The binder covers a patch of loops on a PAAR repeat-containing protein from Burkholderiaceae. The surface mixes exposed backbone and small polar side chains with hydrophobic ones, including a tryptophan, a phenylalanine and a methionine.

The target sequence: MTCPPIRDEVMQVMRATVGGKAQIVVGDTTSHGGRVISGSPSSTWGRAAIPIARKGDKVTCPICAPHVFEIAEGCANSLDFGAPVALEGHTTTCGAVLLAQPGGAES

The starting design, a helical minibinder of 91 residues: SNKLKKIEELKRQVKELIKKINKGSEKEREAFKKEAKEIIDKLKKDLGDYLTKVNKMNLEFLLEEAEKPRGSPIGIANHILDIAEDVKAKL

A model of the two together, with the target as the first chain:
Amino acid sequence: MTCPPIRDEVMQVMRATVGGKAQIVVGDTTSHGGRVISGSPSSTWGRAAIPIARKGDKVTCPICAPHVFEIAEGCANSLDFGAPVALEGHTTTCGAVLLAQPGGAES
Amino acid sequence: SNKLKKIEELKRQVKELIKKINKGSEKEREAFKKEAKEIIDKLKKDLGDYLTKVNKMNLEFLLEEAEKPRGSPIGIANHILDIAEDVKAKL
């Protein structure tokens, strides 16, 4: 083993925020272990141009049948061309809470 | 003070931009991004002494986002406002 890797963690992941709350994107997780699986057709965020999530976007849930639900909340004063953006702490229609945490299985 | 007046005016401009974005369409996307970049430039010019290293890095990231074809105007504007609030808290 040689030198430890050099990291630039400031440049790895950048979140948009609304009032200090992180904005949600496709691939983020829920408190039920689900994931956001659809996002804005209009707008992206970050170096990978990841679609932002909005009220009405689809999420999975491994514990609640039928295992696909929607983001139930959004920031009414922050619209992505008509649709409220979703933030960390907003809920899904199965009662999960959105987390600003990318899923670990993403490759 | 003069710095307080400057930060309050910039916050007002960002809030007005957010209102425009909330009412706007995709054909106005580039105009919104241009307005956002102008606000960032004024913040750096007028209040640079109150920007942390992290604030400055975030502002440069937002300038990059504004150059992307599908970069989110509402995301850019909201983050500018959060940075402006952080600056005000230091005054």
């Amino acid at each position: 083993m040689t030198c430890p890797p050099i990291r630039d963690e400031v440049m790895q992941v950048m979140r948009a925020t609304v009032g200090g709350k992180a904005q949600i994107v496709v691939g983020d997780t829920t408190s039920h272990g689900g994931r956001v699986i659809s996002g804005s057709p209009s707008s992206t965020w970050g170096r990978a141009a990841i679609p932002i999530a909005r009220k009405g976007d689809k999420v999975t849930c491994p514990i609640c049948a039928p295992h696909v639900f929607e983001i139930a909340e959004g920031c009414a004063n922050s619209l992505d061309f008509g649709a409220p953006v979703a933030l960390e702490g907003h809920t899904t229609t199965c009662g999960a809470v959105l987390l600003a945490q990318p899923g670990g299985a993403e490759s | 003070s003069n710095k307080l007046k400057k930060i309050e005016e910039l916050k007002r401009q960002v809030k007005e931009l957010i209102k425009k974005i909330n009412k706007g369409s995709e054909k106005e996307r580039e105009a919104f991004k241009k307005e956002a970049k102008e606000i960032i430039d004024k913040l750096k010019k007028d209040l640079g002494d109150y920007l942390t290293k992290v604030n400055k890095m975030n502002l440069e990231f937002l300038l990059e986002e504004a150059e992307k074809p599908r970069g989110s105007p509402i995301g850019i504007a909201n983050h500018i406002l959060d940075i402006a609030e952080d600056v005000k808290a230091k005054l």

All structures and outcomes here come from computational prediction, with nothing measured in a lab. Each step changes the best design so far, the incumbent, and is compared with it.

## Step 1: I18Y/E26Y

Binder I18 grazes target N77, while binder E26 hydrogen-bonds to target S42 and rests against S42 and F81. What if both become tyrosine?

Computed binding goes down sharply, and the starting design stays. Y18 gains a hydrogen bond to target S78, but Y26 holds no steady contact, and binder R29 and P73 come off target F81. The bulky rings may unsettle this edge, though neither change is tested alone.

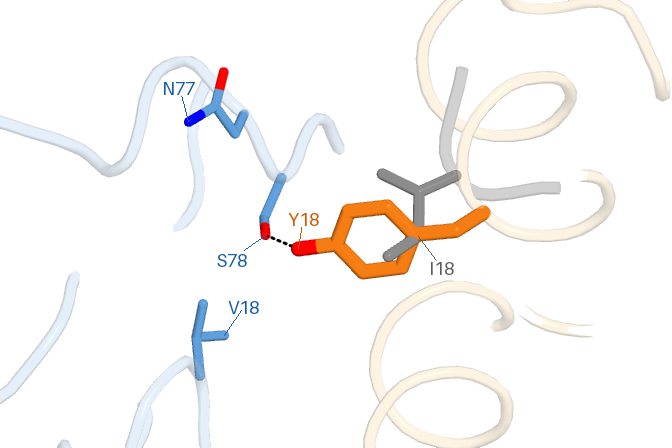
I18Y near target V18, N77 and S78, with the old side chain gray, the new one orange and target residues blue. Here and below, any dashes link polar atoms that lie close in one sampled model; the text counts only contacts that most of the models share.

## Step 2: R70K

In a binder loop, R70 hydrogen-bonds to the backbone of target P41 and pairs backbone to backbone with T44. How does lysine compare?

It scores level with the incumbent and is not kept. K70 preserves both bonds and leans on target S42, suggesting that either long, positive side chain serves.

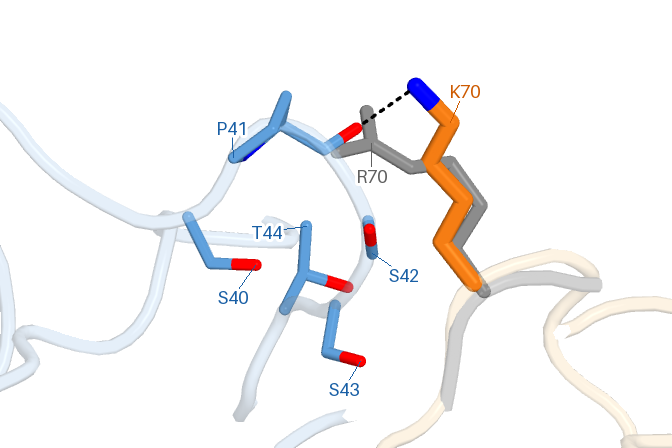
R70K beside target S40 through T44.

## Step 3: S72N

Binder S72 lies against target W45 and shares a backbone hydrogen bond with T44. What does asparagine do here?

It makes a better predicted binder, which becomes the incumbent. N72 gives up the T44 bond but hydrogen-bonds to target Q23 and touches both W45 and I52. Binder H79 also gains contacts with target A16 and T17. The longer amide probably reaches a polar partner that serine cannot.

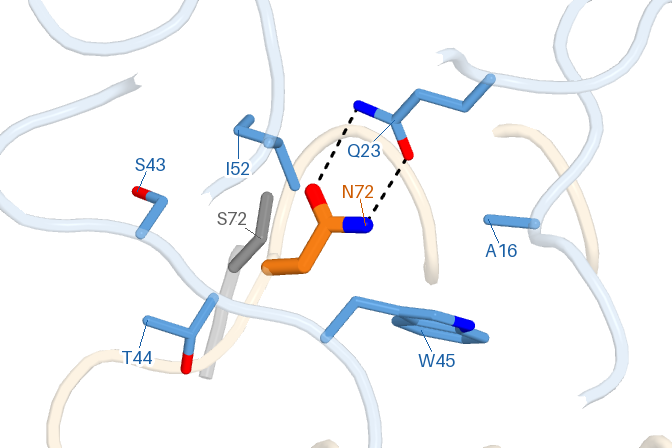
S72N among target Q23, T44, W45 and I52.

## Step 4: N55Q/P73V

In the new incumbent, neither binder N55 nor P73 touches the target steadily. What comes of glutamine and valine in their places?

Computed binding goes up by a large margin, and both changes carry forward. Q55 makes no steady contact, but V73 settles against target F81, and binder N72 recovers the backbone bond to target T44. Valine plausibly suits the aromatic ring while freeing the backbone from proline's constraint, although the two changes are never separated.

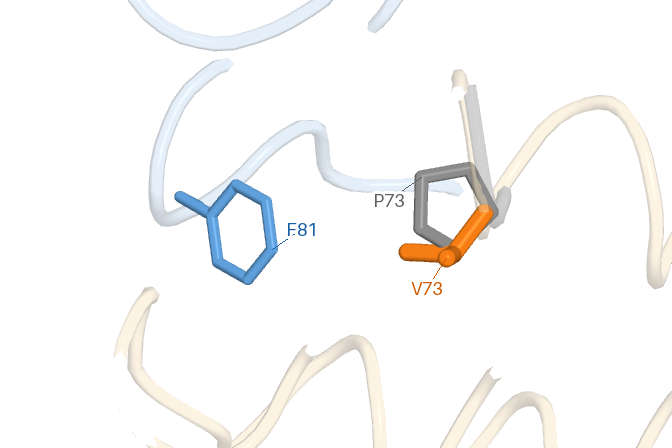
P73V with target F81.

## Step 5: K56R/G71A

Binder K56 has no lasting target contact, and G71 only brushes target S43 and T44. Do arginine and alanine make a difference?

Predicted binding is about the same, so the incumbent stands. Neither new residue adds a contact. Binder H79 picks up target M14, while binder E26 and R29 lose their bonds to target S42, shifts that may offset each other or simply matter little.

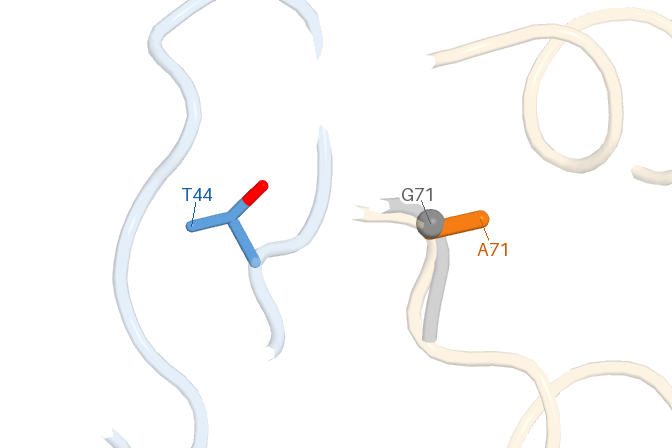
G71A next to target T44.

## Step 6: E65P

From the third helix, binder E65 leans on target W45 and hydrogen-bonds to the backbone of G46. How does proline fare?

It is expected to hurt badly and is dropped. P65 makes neither contact, binder K68 loses its own bond to target G46, and binder L62 leaves target M14. Proline cannot reach as glutamate does, and it probably distorts the helix too.

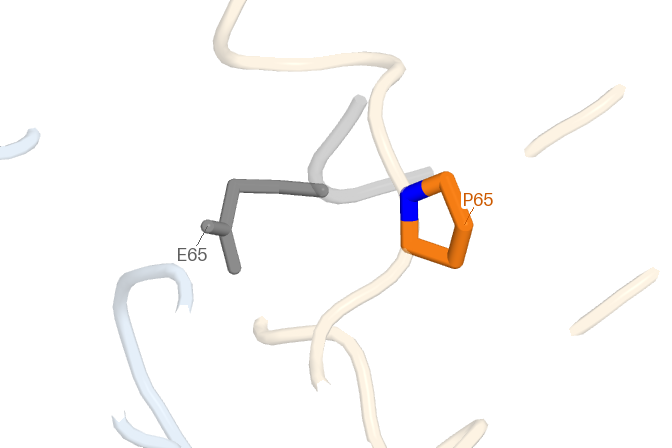
E65P, with the old binder laid onto the new pose and no target residue close enough to draw.

## Step 7: D41K

Binder D41 sits in the second helix without a steady target partner. What happens when its charge is reversed?

The variant scores below the incumbent and is set aside. K41 has no partner either, and binder E26 and R29 lose their bonds to target S42. Those same losses carried no net penalty in step 5, so the contacts do not explain this result.

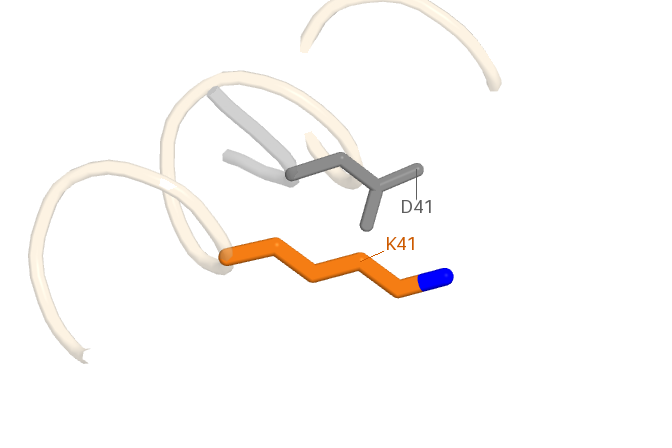
D41K, with no target residue near enough to show.

## Step 8: G71A/D86L

Binder G71 skims target S43 and T44, while D86, in the binder's fourth helix, makes no stable contact. What do alanine and leucine bring?

Computed binding hardly moves, and neither is adopted. L86 finds nothing to hold. Binder R70 and H79 gain packing against target T44 and M14 respectively, while the bonds to target S42 again disappear.

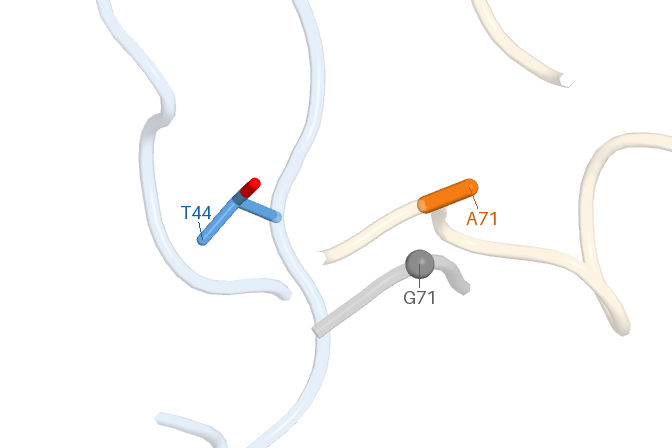
G71A alongside target T44.

## Step 9: V54M/G71A

Binder V54 has no regular contact with the target. What if it becomes methionine, together with alanine at the lightly touching G71?

The result is an equally good predicted binder, and the incumbent remains. Contacts are essentially unchanged. With three different companions, alanine at position 71 has now seemed tolerated without offering an advantage.

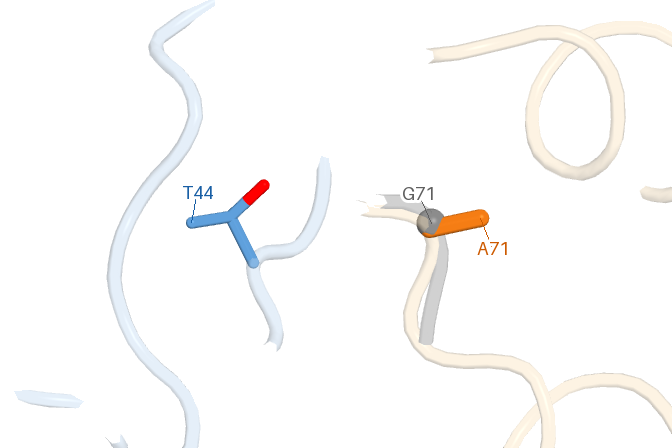
G71A and nearby target T44.

## Step 10: K15E

Binder K15, in the first helix, makes no persistent target contact. Does a negative charge here matter?

The change is expected neither to help nor to hurt, and is left behind. E15 does not engage the target either, which probably explains the indifference.

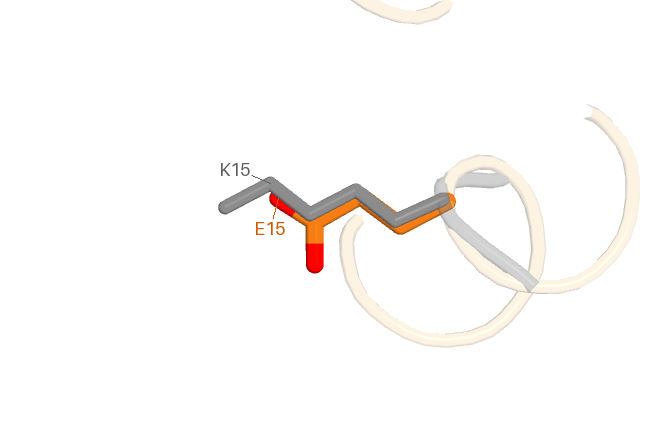
K15E, with no target residue within drawing distance.

## Step 11: I21W

Binder I21 just reaches target L79. What does the much larger tryptophan do?

It gives a poorer predicted binder, so isoleucine stays. W21 hydrogen-bonds to the backbone of target L79 and presses against F81, but binder V73 loses F81 and binder E26 loses target S42. The new ring appears to win its contacts by displacing existing ones.

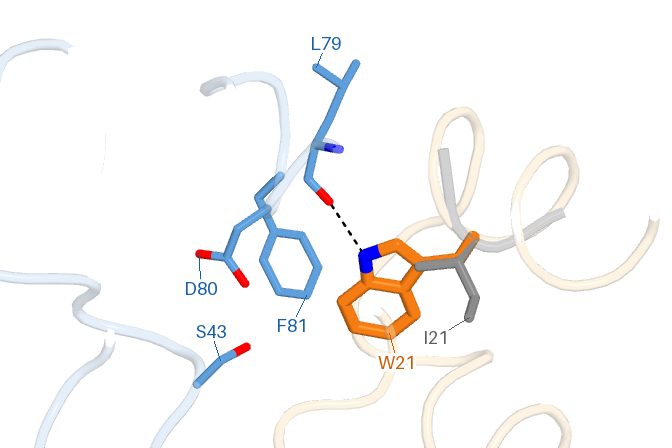
I21W near target S43, L79, D80 and F81, with the old binder laid onto the new pose.

## Step 12: G75Q/H79N

Binder G75 lightly touches target A16, T17 and Q23. A helical turn away, binder H79 rests on target A16 and hydrogen-bonds to the backbone of R15 and T17. How do two amide side chains compare?

They score far below the incumbent and are discarded. Q75 packs against target A16, Q23 and W45, but N79 keeps only glancing contacts, and binder I74 slips off target L79 and D80. Glutamine may crowd a close approach, while asparagine may lack histidine's reach.

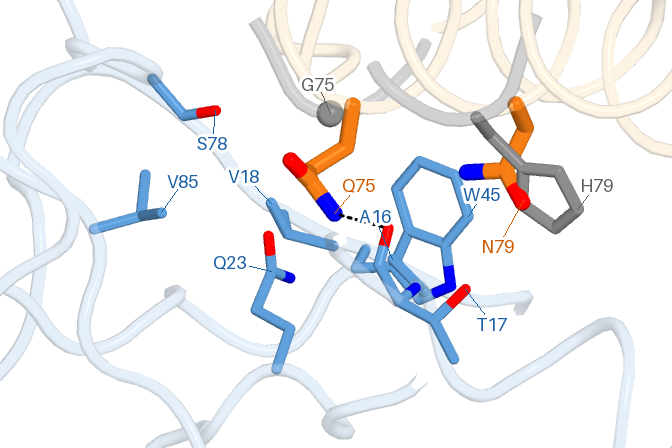
G75Q/H79N facing target A16, T17, Q23 and W45.

## Step 13: I21H/H79N

Binder I21 grazes target L79, and binder H79 holds the backbone of target R15 and T17. What if H79N comes with histidine at position 21?

Computed binding goes down steeply, and the incumbent holds. N79 touches target M14 and A16 and bonds to T17, but misses R15. H21, like tryptophan before it, engages target L79 and F81 while binder V73 loses F81. Both H79N variants lack the R15 bond and fare very poorly, which points toward histidine's importance without isolating it.

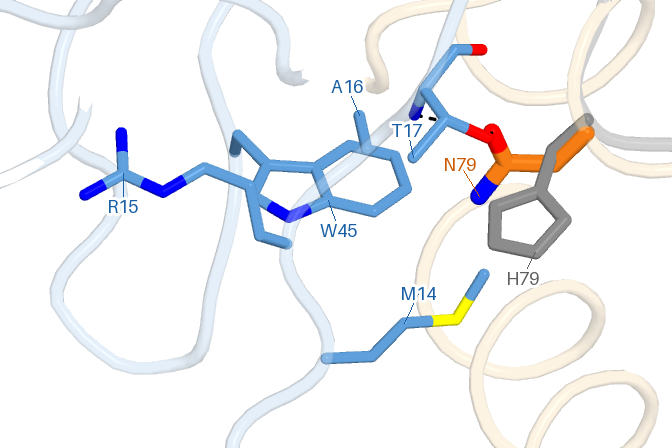
H79N among target M14, R15, A16, T17 and W45.

## Step 14: R29K

Binder R29 hydrogen-bonds to target S43 and the backbone of S42, and lies against F81. What happens with lysine?

The swap is expected to hurt, so arginine stays. K29 makes all the same contacts, which leaves the drop unexplained. Possibly arginine's flat guanidinium group fits better between an aromatic ring and polar partners.

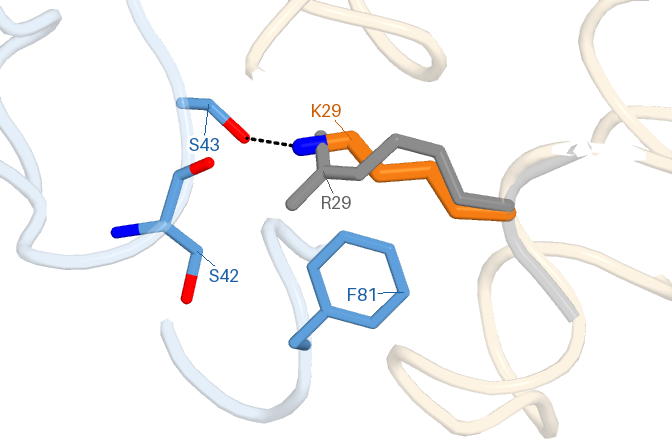
R29K with target S42, S43 and F81.

## Step 15: E28D

Next door, binder E28 has no steady hold on the target. Does shortening it to aspartate register?

The variant scores about even with the incumbent and is not taken up. D28 keeps the charge and also lacks a target partner, so the interface probably feels little difference.

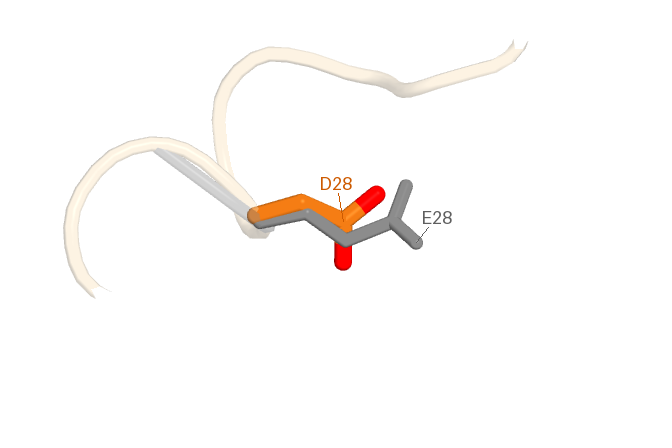
E28D, too far from the target for any of its residues to be drawn.

## Step 16: L62M/E65Q

Binder L62 nestles against target M14 and W45, while binder E65 touches W45 and bonds to the target backbone at G46. How do methionine and glutamine perform?

Computed binding goes down, and both are dropped. M62 leaves target M14 and only skims W45. Q65 retains glutamate's contacts, but binder K68 loses its bond to target G46, and binder E26 loses target S42. Leucine's branched shape may fit better, though the lost charge could also contribute.

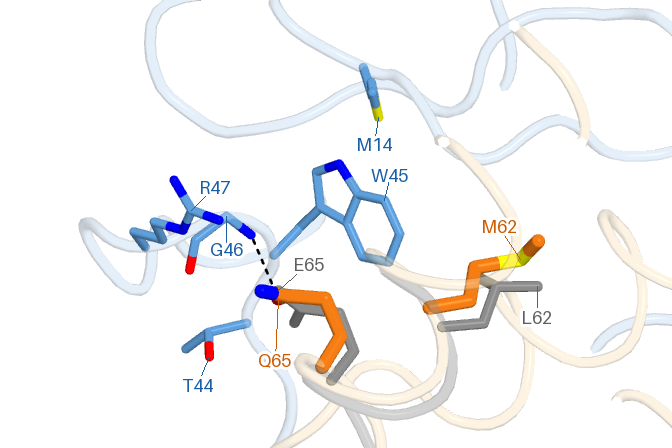
L62M/E65Q near target M14, W45, G46 and R47.

## What this target wants

The best design carries N55Q/S72N/P73V. It is a far better predicted binder than the start, with a confidently modelled interface.

Its sequence: SNKLKKIEELKRQVKELIKKINKGSEKEREAFKKEAKEIIDKLKKDLGDYLTKVQKMNLEFLLEEAEKPRGNVIGIANHILDIAEDVKAKL

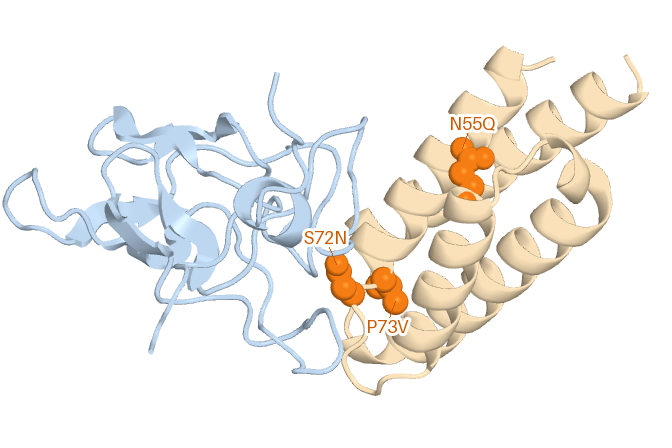
The final complex, with the target pale blue, the binder pale orange and side chains that differ from the start as orange spheres.

The predictions favor hydrogen bonds to the target's exposed loop backbone, combined with snug packing on its hydrophobic side chains. The clearest single gain is asparagine at binder position 72, which reaches target Q23, W45 and I52. Beside it, a compact hydrophobic residue at 73 appears to suit target F81, although valine arrived together with N55Q.

On the binder, they also favor keeping arginine at 29 for target S42, S43 and F81, leucine at 62 and glutamate at 65 around target W45, and histidine at 79 for the target backbone from R15 to T17. The evidence for positions 62 and 79 comes only from paired changes. Binder position 70 accepts arginine or lysine. Polar N22, N58, K68, N78 and D82 and hydrophobic F61 and I74 complete the binder's modelled interface, but go untested.

The predictions argue against proline at binder position 65, aromatic rings at 21 that compete for target F81 and, less directly, tyrosines at 18 and 26 or a long side chain at 75. Changes away from the interface mostly do little, but D41K shows that even these can lower predicted binding.